Q: The target is a bacterial L-fucose mutarotase: MLKSELIHPEISAIIAQAGHSSRILIADGNYPASSAIGSGAKLVSLNLAPGLVTVSQVLKVLLTAIPIEAVNTMGMPDDDPYKLDTDPPAWDAYRGILAAAKSTVELKPIERWDFYDAVASRDHVLTIQTGDQALWANLLLTVGVRQAGE

The starting minibinder is: SREKRERDERILYQEQKNQAEGLAAGKYLKPLAKLLRALIEQTDDEELRREAQELLARVERAIAAQ

Backbone model:
């Protein structure tokens, strides 16, 4: 077993080829990744059972392996049936994980259609499907720049 | 573009359907029915319209059974 936190062979291979501005979707359990994946992106399925694995678990691992310059969730439209009255609890969990990793990146929700556009763009290289049951838990990461000494 | 809109409608529909199946959906049924009616009216994708109409009928029956 590798000594790194990230040991998944396929994820490791994909992100090793990713560069600045590459995008990675960590999809919650309700995101239809298998029917929504474009021909230019790879799908890795980690959805073993309801609640396993979680988006937070994948985020923690990826933050050890690659520089992240943007973190986006899908904003809740006012007319969505599942709209919550407050920020989704998953978003506060992500903010805590970023802070614990000493990241200064601020979580920024983006409009639903812009989120779909980002996932469909040529910069999108990987979707990781989880079994996470949290509402509004889809997380889009943008790969940043690793500087010398990091 | 029409292709972008149809892609987005398919993703939205499938996501909403998955969420409805994953939850005890009682409080979400009326908002979901409203979303499905809007999707049925607006979409140019005849297959999606047919699928959404079938789901809407199930949702309306569930509302009536409350």

A: Every structure and outcome here is a computed prediction, and none comes from a measurement.

Q: What does Gln16→Met + Pro31→Val + Leu32→Ile do to the binder?

A: The starting design has no reliable pose, so the old contacts are unknown. Predicted affinity rises sharply, making this the baseline. Met16 and Val31 rest against the target's Trp136, Val31 also meets target Pro77, and Ile32 just grazes Trp136. Covering that ring with nonpolar groups may help, as may removing a proline from helix 2, but the effects cannot be separated.

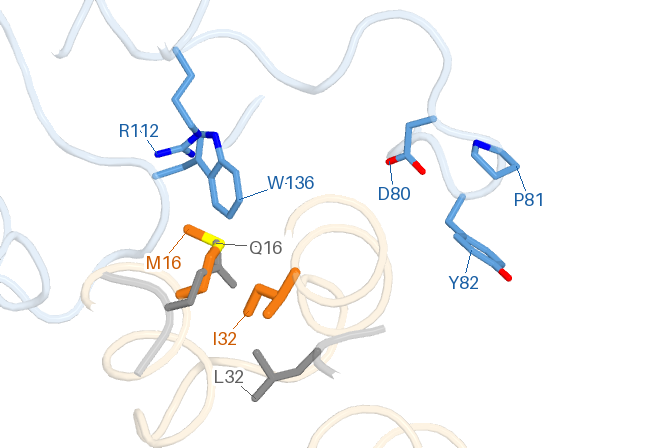
Gln16→Met + Leu32→Ile near target Tyr82, Arg112 and Trp136, with old side chains gray, new ones orange and target residues blue. Dashes in these pictures mark polar contacts in a single prediction; the text counts only contacts that most of the models share.

Q: What about Asp8→Gln + Met16→Ile, both in helix 1?

A: Asp8 lies against the target's Trp113 and Tyr116, close to its negative Asp117, while Met16 touches target Trp136. This design far outperforms the baseline in silico and replaces it. Gln8 keeps both aromatic contacts and hydrogen-bonds to Asp117, and Ile16 stays on Trp136. The pose shifts: binder Leu12 moves from target Trp113 to Tyr82 and Trp136, binder Arg5 reaches Trp113, and binder Glu15 loses a salt bridge to target Arg112. Trading repulsion for a hydrogen bond probably helps, though Ile16 may contribute.

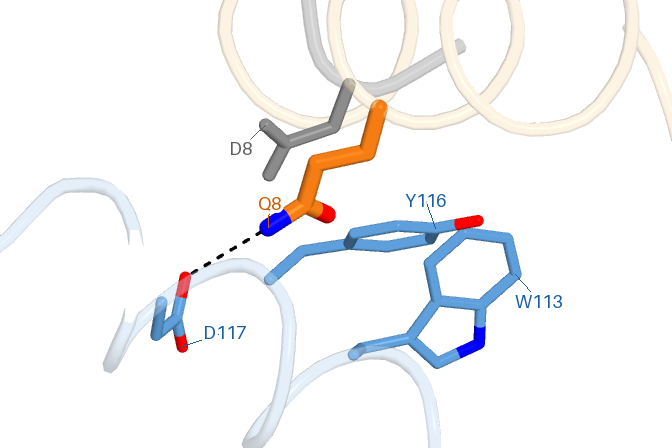
Asp8→Gln beside target Trp113, Tyr116 and Asp117.

Q: And Arg5→Ile?

A: Arg5, early in helix 1, leans on the target's Trp113. Predicted affinity is essentially unchanged, so the baseline stays. Ile5 finds no lasting partner, while binder Gln8 gains a hydrogen bond to the Trp113 backbone. The arginine contact seems dispensable, or the new bond offsets its loss.

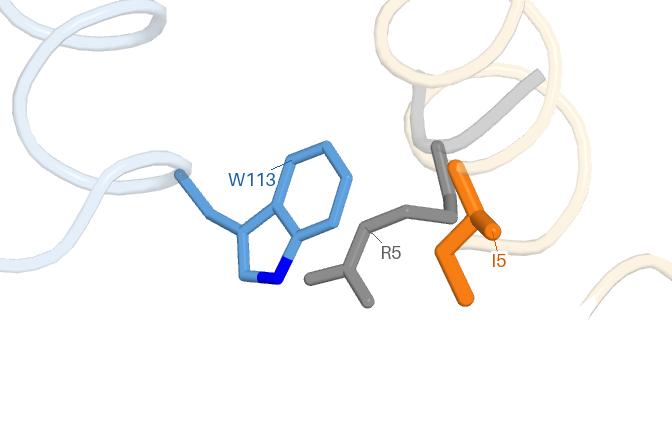
Arg5→Ile beside target Trp113.

Q: How does Leu12→Arg + Leu35→Ile fare?

A: Leu12 in helix 1 sits among the target's Tyr82, Arg112, Tyr116 and Trp136; Leu35 in helix 2 meets its Tyr82, Leu84 and Trp136. Predicted binding is much weaker, with no dependable pose. Arginine would bring positive charge near Arg112, and isoleucine branches differently from leucine, so either could spoil the fit.

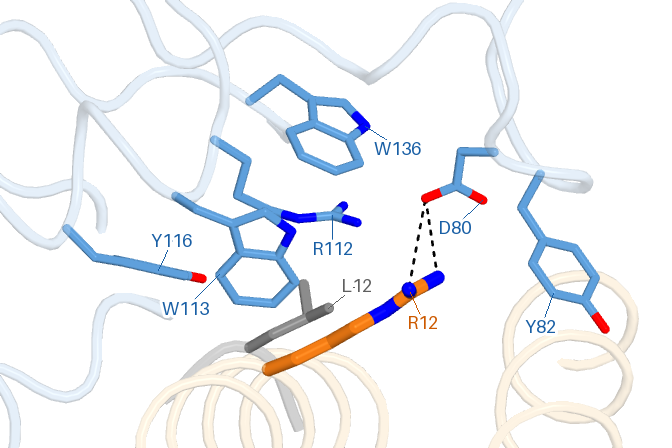
Leu12→Arg among target Tyr82, Arg112, Tyr116 and Trp136.

Q: What happens with Leu35→Phe + Leu39→Ala?

A: Both helix 2 leucines touch the target's Tyr82, with Leu35 also reaching its Leu84 and Trp136. Predicted affinity falls steeply, and the binder's placement becomes uncertain. Phenylalanine may crowd the site, while alanine may leave Tyr82 less covered.

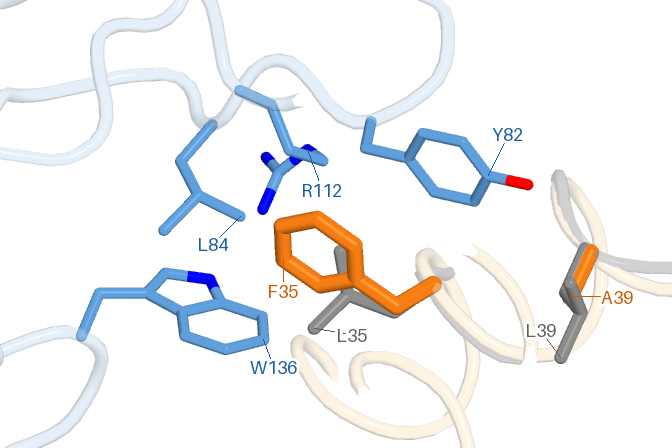
Leu35→Phe + Leu39→Ala, overlaid on the baseline pose near target Tyr82, Leu84 and Trp136.

Q: And Leu12→Phe + Lys34→Val + Leu39→Ser?

A: Leu12 occupies the target's aromatic patch, and Leu39 adjoins its Tyr82. Lys34, in helix 2, forms a salt bridge with target Asp85 and a hydrogen bond to the backbone of target Lys83. The design heavily underperforms in silico, without a settled pose. Valine cannot make lysine's polar links, serine offers little nonpolar surface, and phenylalanine may be too bulky; any could be responsible.

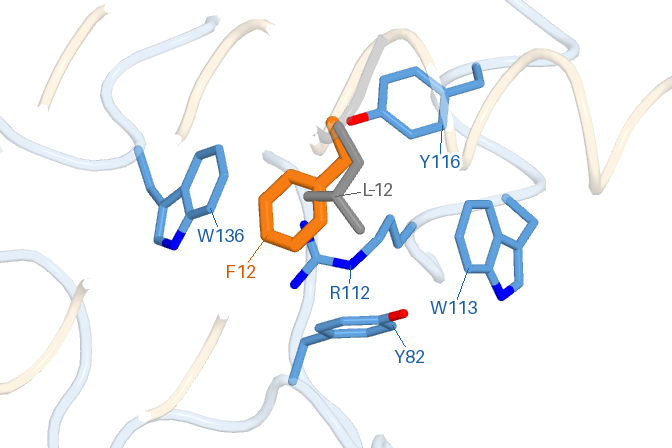
Leu12→Phe, overlaid on the baseline pose among target Tyr82, Arg112, Tyr116 and Trp136.

Q: What does Gln8→Glu do alone?

A: Gln8 contacts the target's Trp113 and Tyr116 and hydrogen-bonds to its Asp117. Predicted affinity decreases. Glu8 keeps the ring contacts but puts a negative charge by Asp117 in place of the bond, and binder Ile16 and Val31 lose touch with target Trp136 and Leu84, respectively. Since glutamate and glutamine are nearly the same shape, charge is the likely cause, consistent with the earlier Asp8.

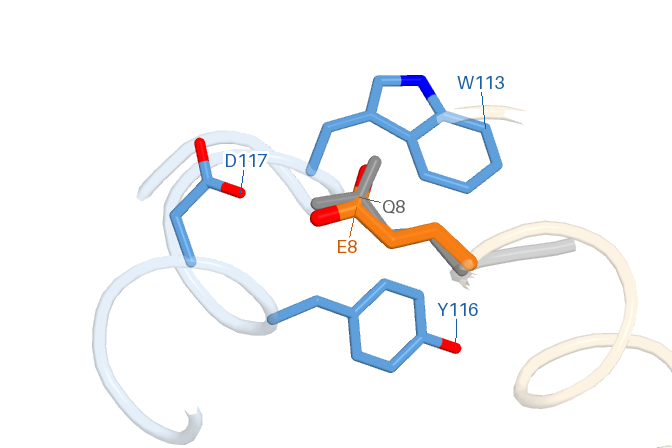
Gln8→Glu beside target Trp113, Tyr116 and Asp117.

Q: How about Glu9→Phe + Glu15→Trp in helix 1?

A: Glu9 only brushes the target's Trp113. Glu15 lies against target Asn30, Tyr31 and Trp136 and hydrogen-bonds to Asn138, despite the target's negative Asp28 nearby. Predicted binding is far weaker, and no clear pose emerges. Tryptophan may be too large for this partly polar site, though Phe9 could share the blame.

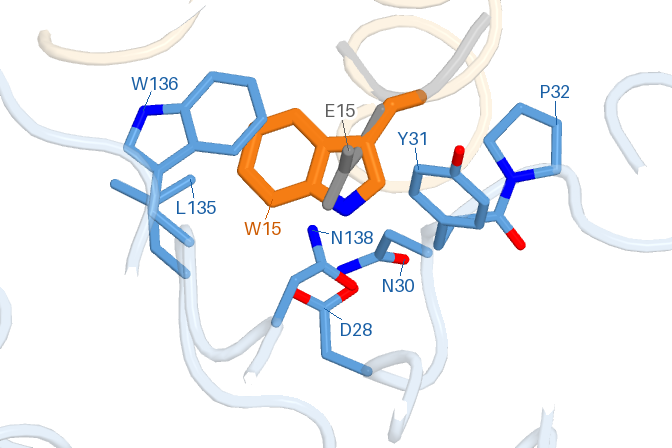
Glu15→Trp, overlaid on the baseline pose near target Asp28, Asn30, Trp136 and Asn138.

Q: What comes of Asn18→Asp + Leu23→Phe?

A: Asn18 in helix 1 touches the target's Asn30 and hydrogen-bonds to its backbone; Leu23, in the binder's loop, meets target Pro50. Predicted affinity falls a long way. Both new residues keep those neighbors, but the backbone bond disappears, and binder Glu15 and Ile16 slip off target Asn30 and Trp136, respectively. Aspartate's lack of a side-chain donor may matter, although Phe23 cannot be ruled out.

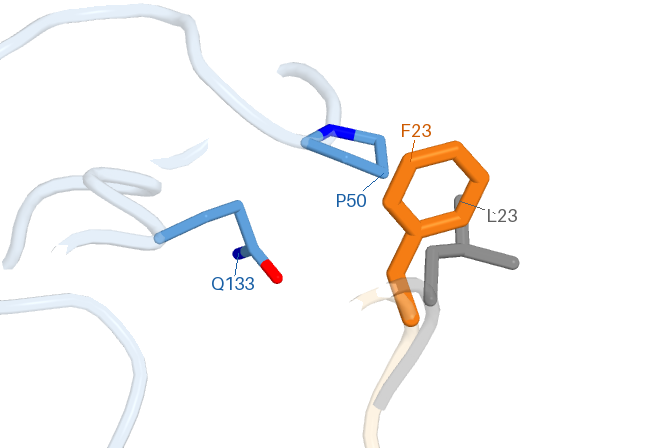
Leu23→Phe beside target Pro50 and Gln133.

Q: And Leu23→Pro?

A: Leu23 contacts only the target's Pro50. Predicted affinity increases, and this becomes the baseline. Pro23 retains Pro50 and also reaches target Gln133. Its compact ring probably fits here and may stiffen the loop between the helices.

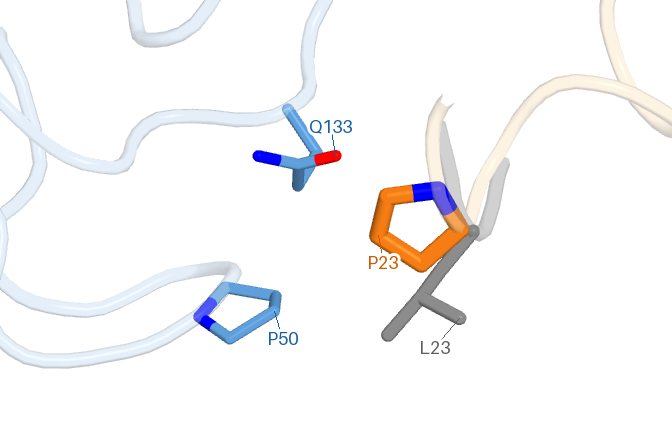
Leu23→Pro beside target Pro50 and Gln133.

Q: What about Gln8→His + Asn18→Lys + Gln19→His?

A: These helix 1 amides all hydrogen-bond to the target: Gln8 to Asp117, Asn18 to the Asn30 backbone, and Gln19 to Asn30 and the Gln133 backbone. Gln19 also touches target Leu135. The design underperforms in silico by a wide margin and cannot be placed reliably. The replacements probably miss the amides' bonding geometry, though no single loss is isolated.

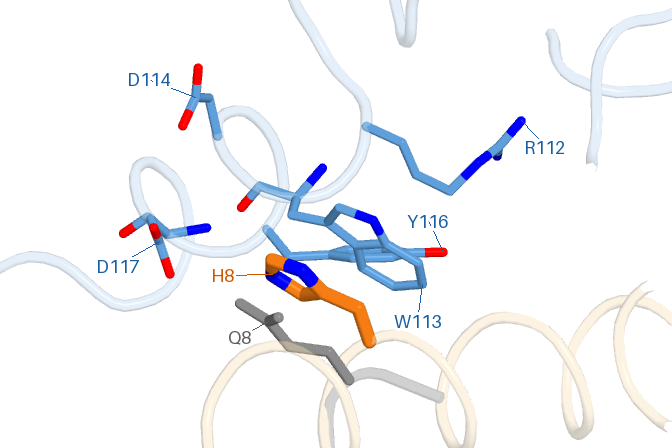
Gln8→His, overlaid on the baseline pose near target Trp113, Tyr116 and Asp117.

Q: How does Arg5→Ala + Glu9→Tyr compare?

A: Arg5 rests on the target's Trp113, which Glu9 hardly reaches. Predicted affinity decreases greatly, leaving no trustworthy pose. Those modest contacts do not explain it. Since isoleucine is tolerated at position 5, suspicion leans toward Tyr9 or the combination.

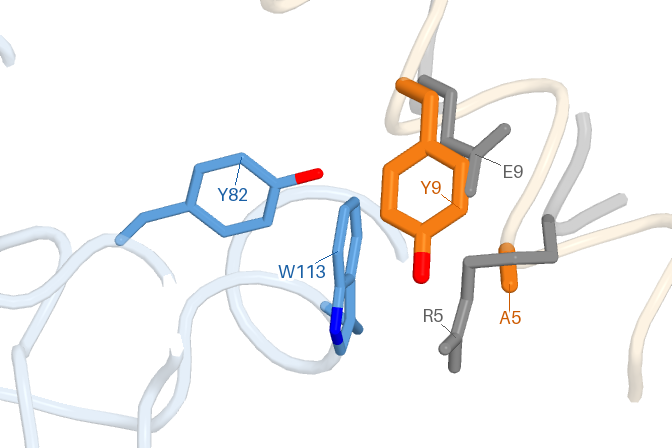
Arg5→Ala + Glu9→Tyr, overlaid on the baseline pose near target Tyr82 and Trp113.

Q: And Gln8→Ile + Glu15→Asn + Lys34→Gln?

A: The old residues make polar links to the target: Gln8 to Asp117, Glu15 to Asn138, and Lys34 to Lys83 and Asp85. Predicted binding is much weaker, and the pose is unresolved. Isoleucine's side chain cannot hydrogen-bond, asparagine has less reach, and glutamine lacks lysine's charge, so several anchors may fail together.

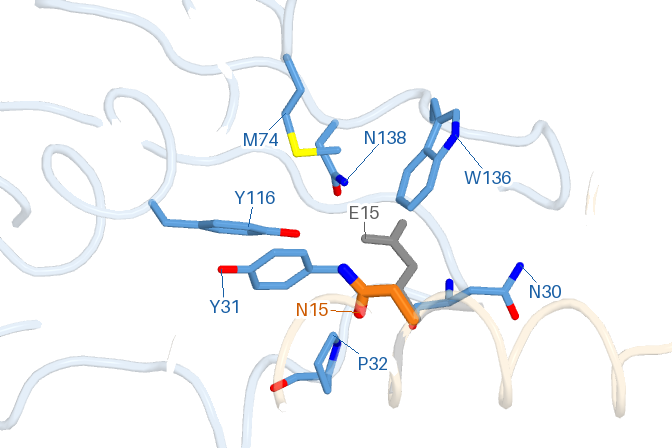
Glu15→Asn, overlaid on the baseline pose near target Asn30, Tyr31, Trp136 and Asn138.

Q: What does Ile11→Arg + Asn18→Val + Gln42→Asp do?

A: Ile11 in helix 1 nestles against the target's Tyr31, Pro32, Ala36 and Tyr116. Asn18 bonds to target Asn30, and Gln42 in helix 2 meets target Pro81 and Tyr82. Predicted affinity falls sharply, with no convincing pose. Charge in a largely nonpolar site is a plausible cause, but so are the lost amides.

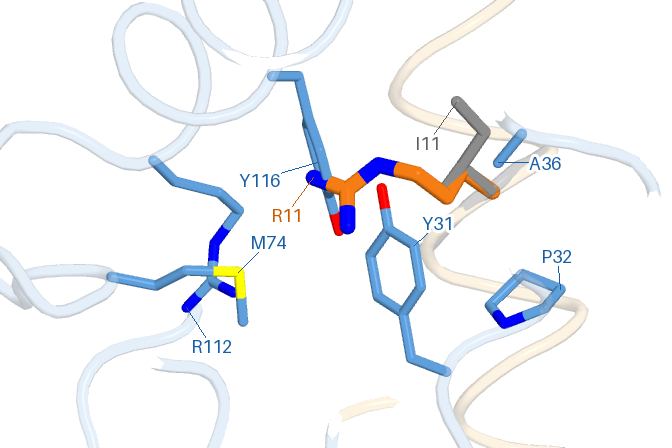
Ile11→Arg, overlaid on the baseline pose among target Tyr31, Pro32, Ala36 and Tyr116.

Q: What about Glu15→Met by itself?

A: Glu15 hydrogen-bonds to the target's Asn138 and touches its Asn30, Tyr31 and Trp136, near Asp28. The design underperforms in silico. Met15 contacts target Tyr31, Met74, Tyr116 and Trp136 but loses the Asn138 bond, and binder Ile16 leaves Trp136. Those losses apparently outweigh the new packing and the relief from repulsion.

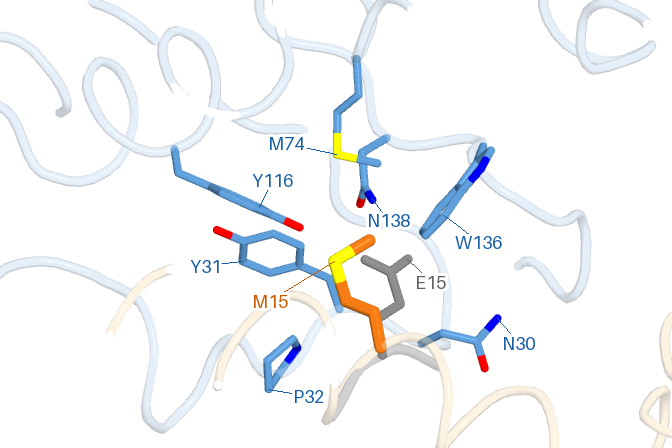
Glu15→Met among target Tyr31, Met74, Tyr116, Trp136 and Asn138.

Q: And Arg5→Lys + Glu15→Asp?

A: Arg5 touches the target's Trp113, while Glu15 reaches its Asn30, Tyr31, Trp136 and Asn138. Predicted binding is far weaker. Lys5 has no consistent partner. Asp15 touches target Pro32 and stays near Asp28 without the Asn138 bond. Binder Ile11 loses target Tyr31 and Pro32, and binder Ile16 loses Trp136. The shorter acid probably keeps the repulsion without the benefit, though Lys5 may contribute.

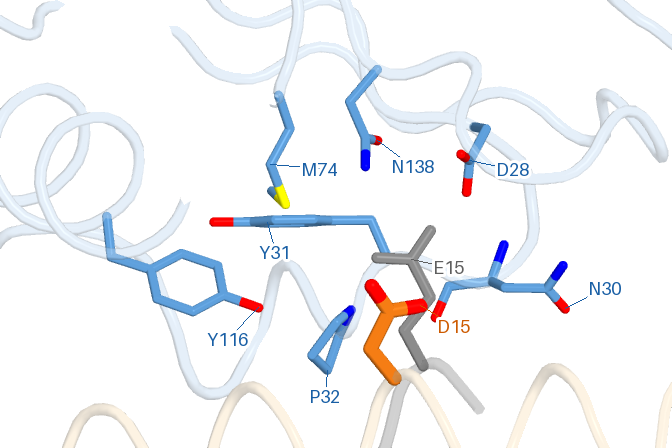
Glu15→Asp near target Asp28, Pro32 and Asn138.

Q: Which design ranks best overall?

A: The one carrying Asp8→Gln + Gln16→Ile + Leu23→Pro + Pro31→Val + Leu32→Ile, which far outperforms the start in silico and has a confidently modelled interface: SREKRERQERILYQEIKNQAEGPAAGKYLKVIAKLLRALIEQTDDEELRREAQELLARVERAIAAQ

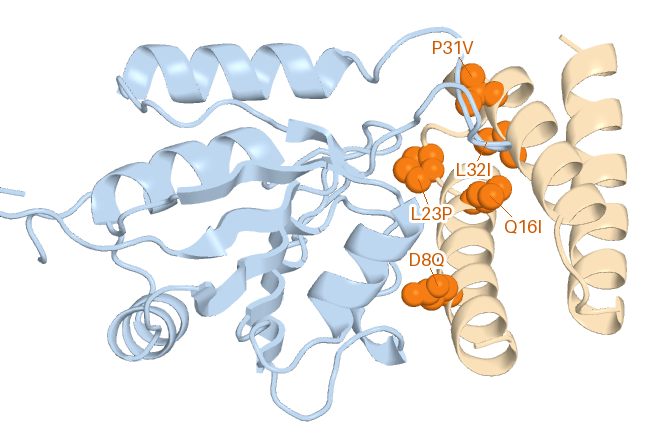
The whole final complex, with the target pale blue, the binder pale orange and side chains that differ from the start as orange spheres.

Q: What does this target want from a binder?

A: The predictions favor medium-sized nonpolar side chains against its aromatic surface. Binder Leu12, Ile16, Leu35 and Leu39 together cover target Tyr82 and Trp136, binder Ile11 meets target Tyr31 and Tyr116, and binder Val31 meets target Leu84 and Leu135. In the loop, proline is preferred at position 23.

Around that core, they favor well-placed polar groups: a neutral Gln8 facing target Asp117, and a Glu15 long enough to reach target Asn138. The binder's Asn18 and Gln19 at target Asn30, and its Lys34 at target Asp85, also look worth keeping.

The clearest things to avoid are an acid at position 8 and giving up the hydrogen bond at 15. On the less certain evidence of combined mutations, the predictions also disfavor arginine at 11 or 12, aromatic rings at 9, 12, 15 or 35, and small side chains at 39.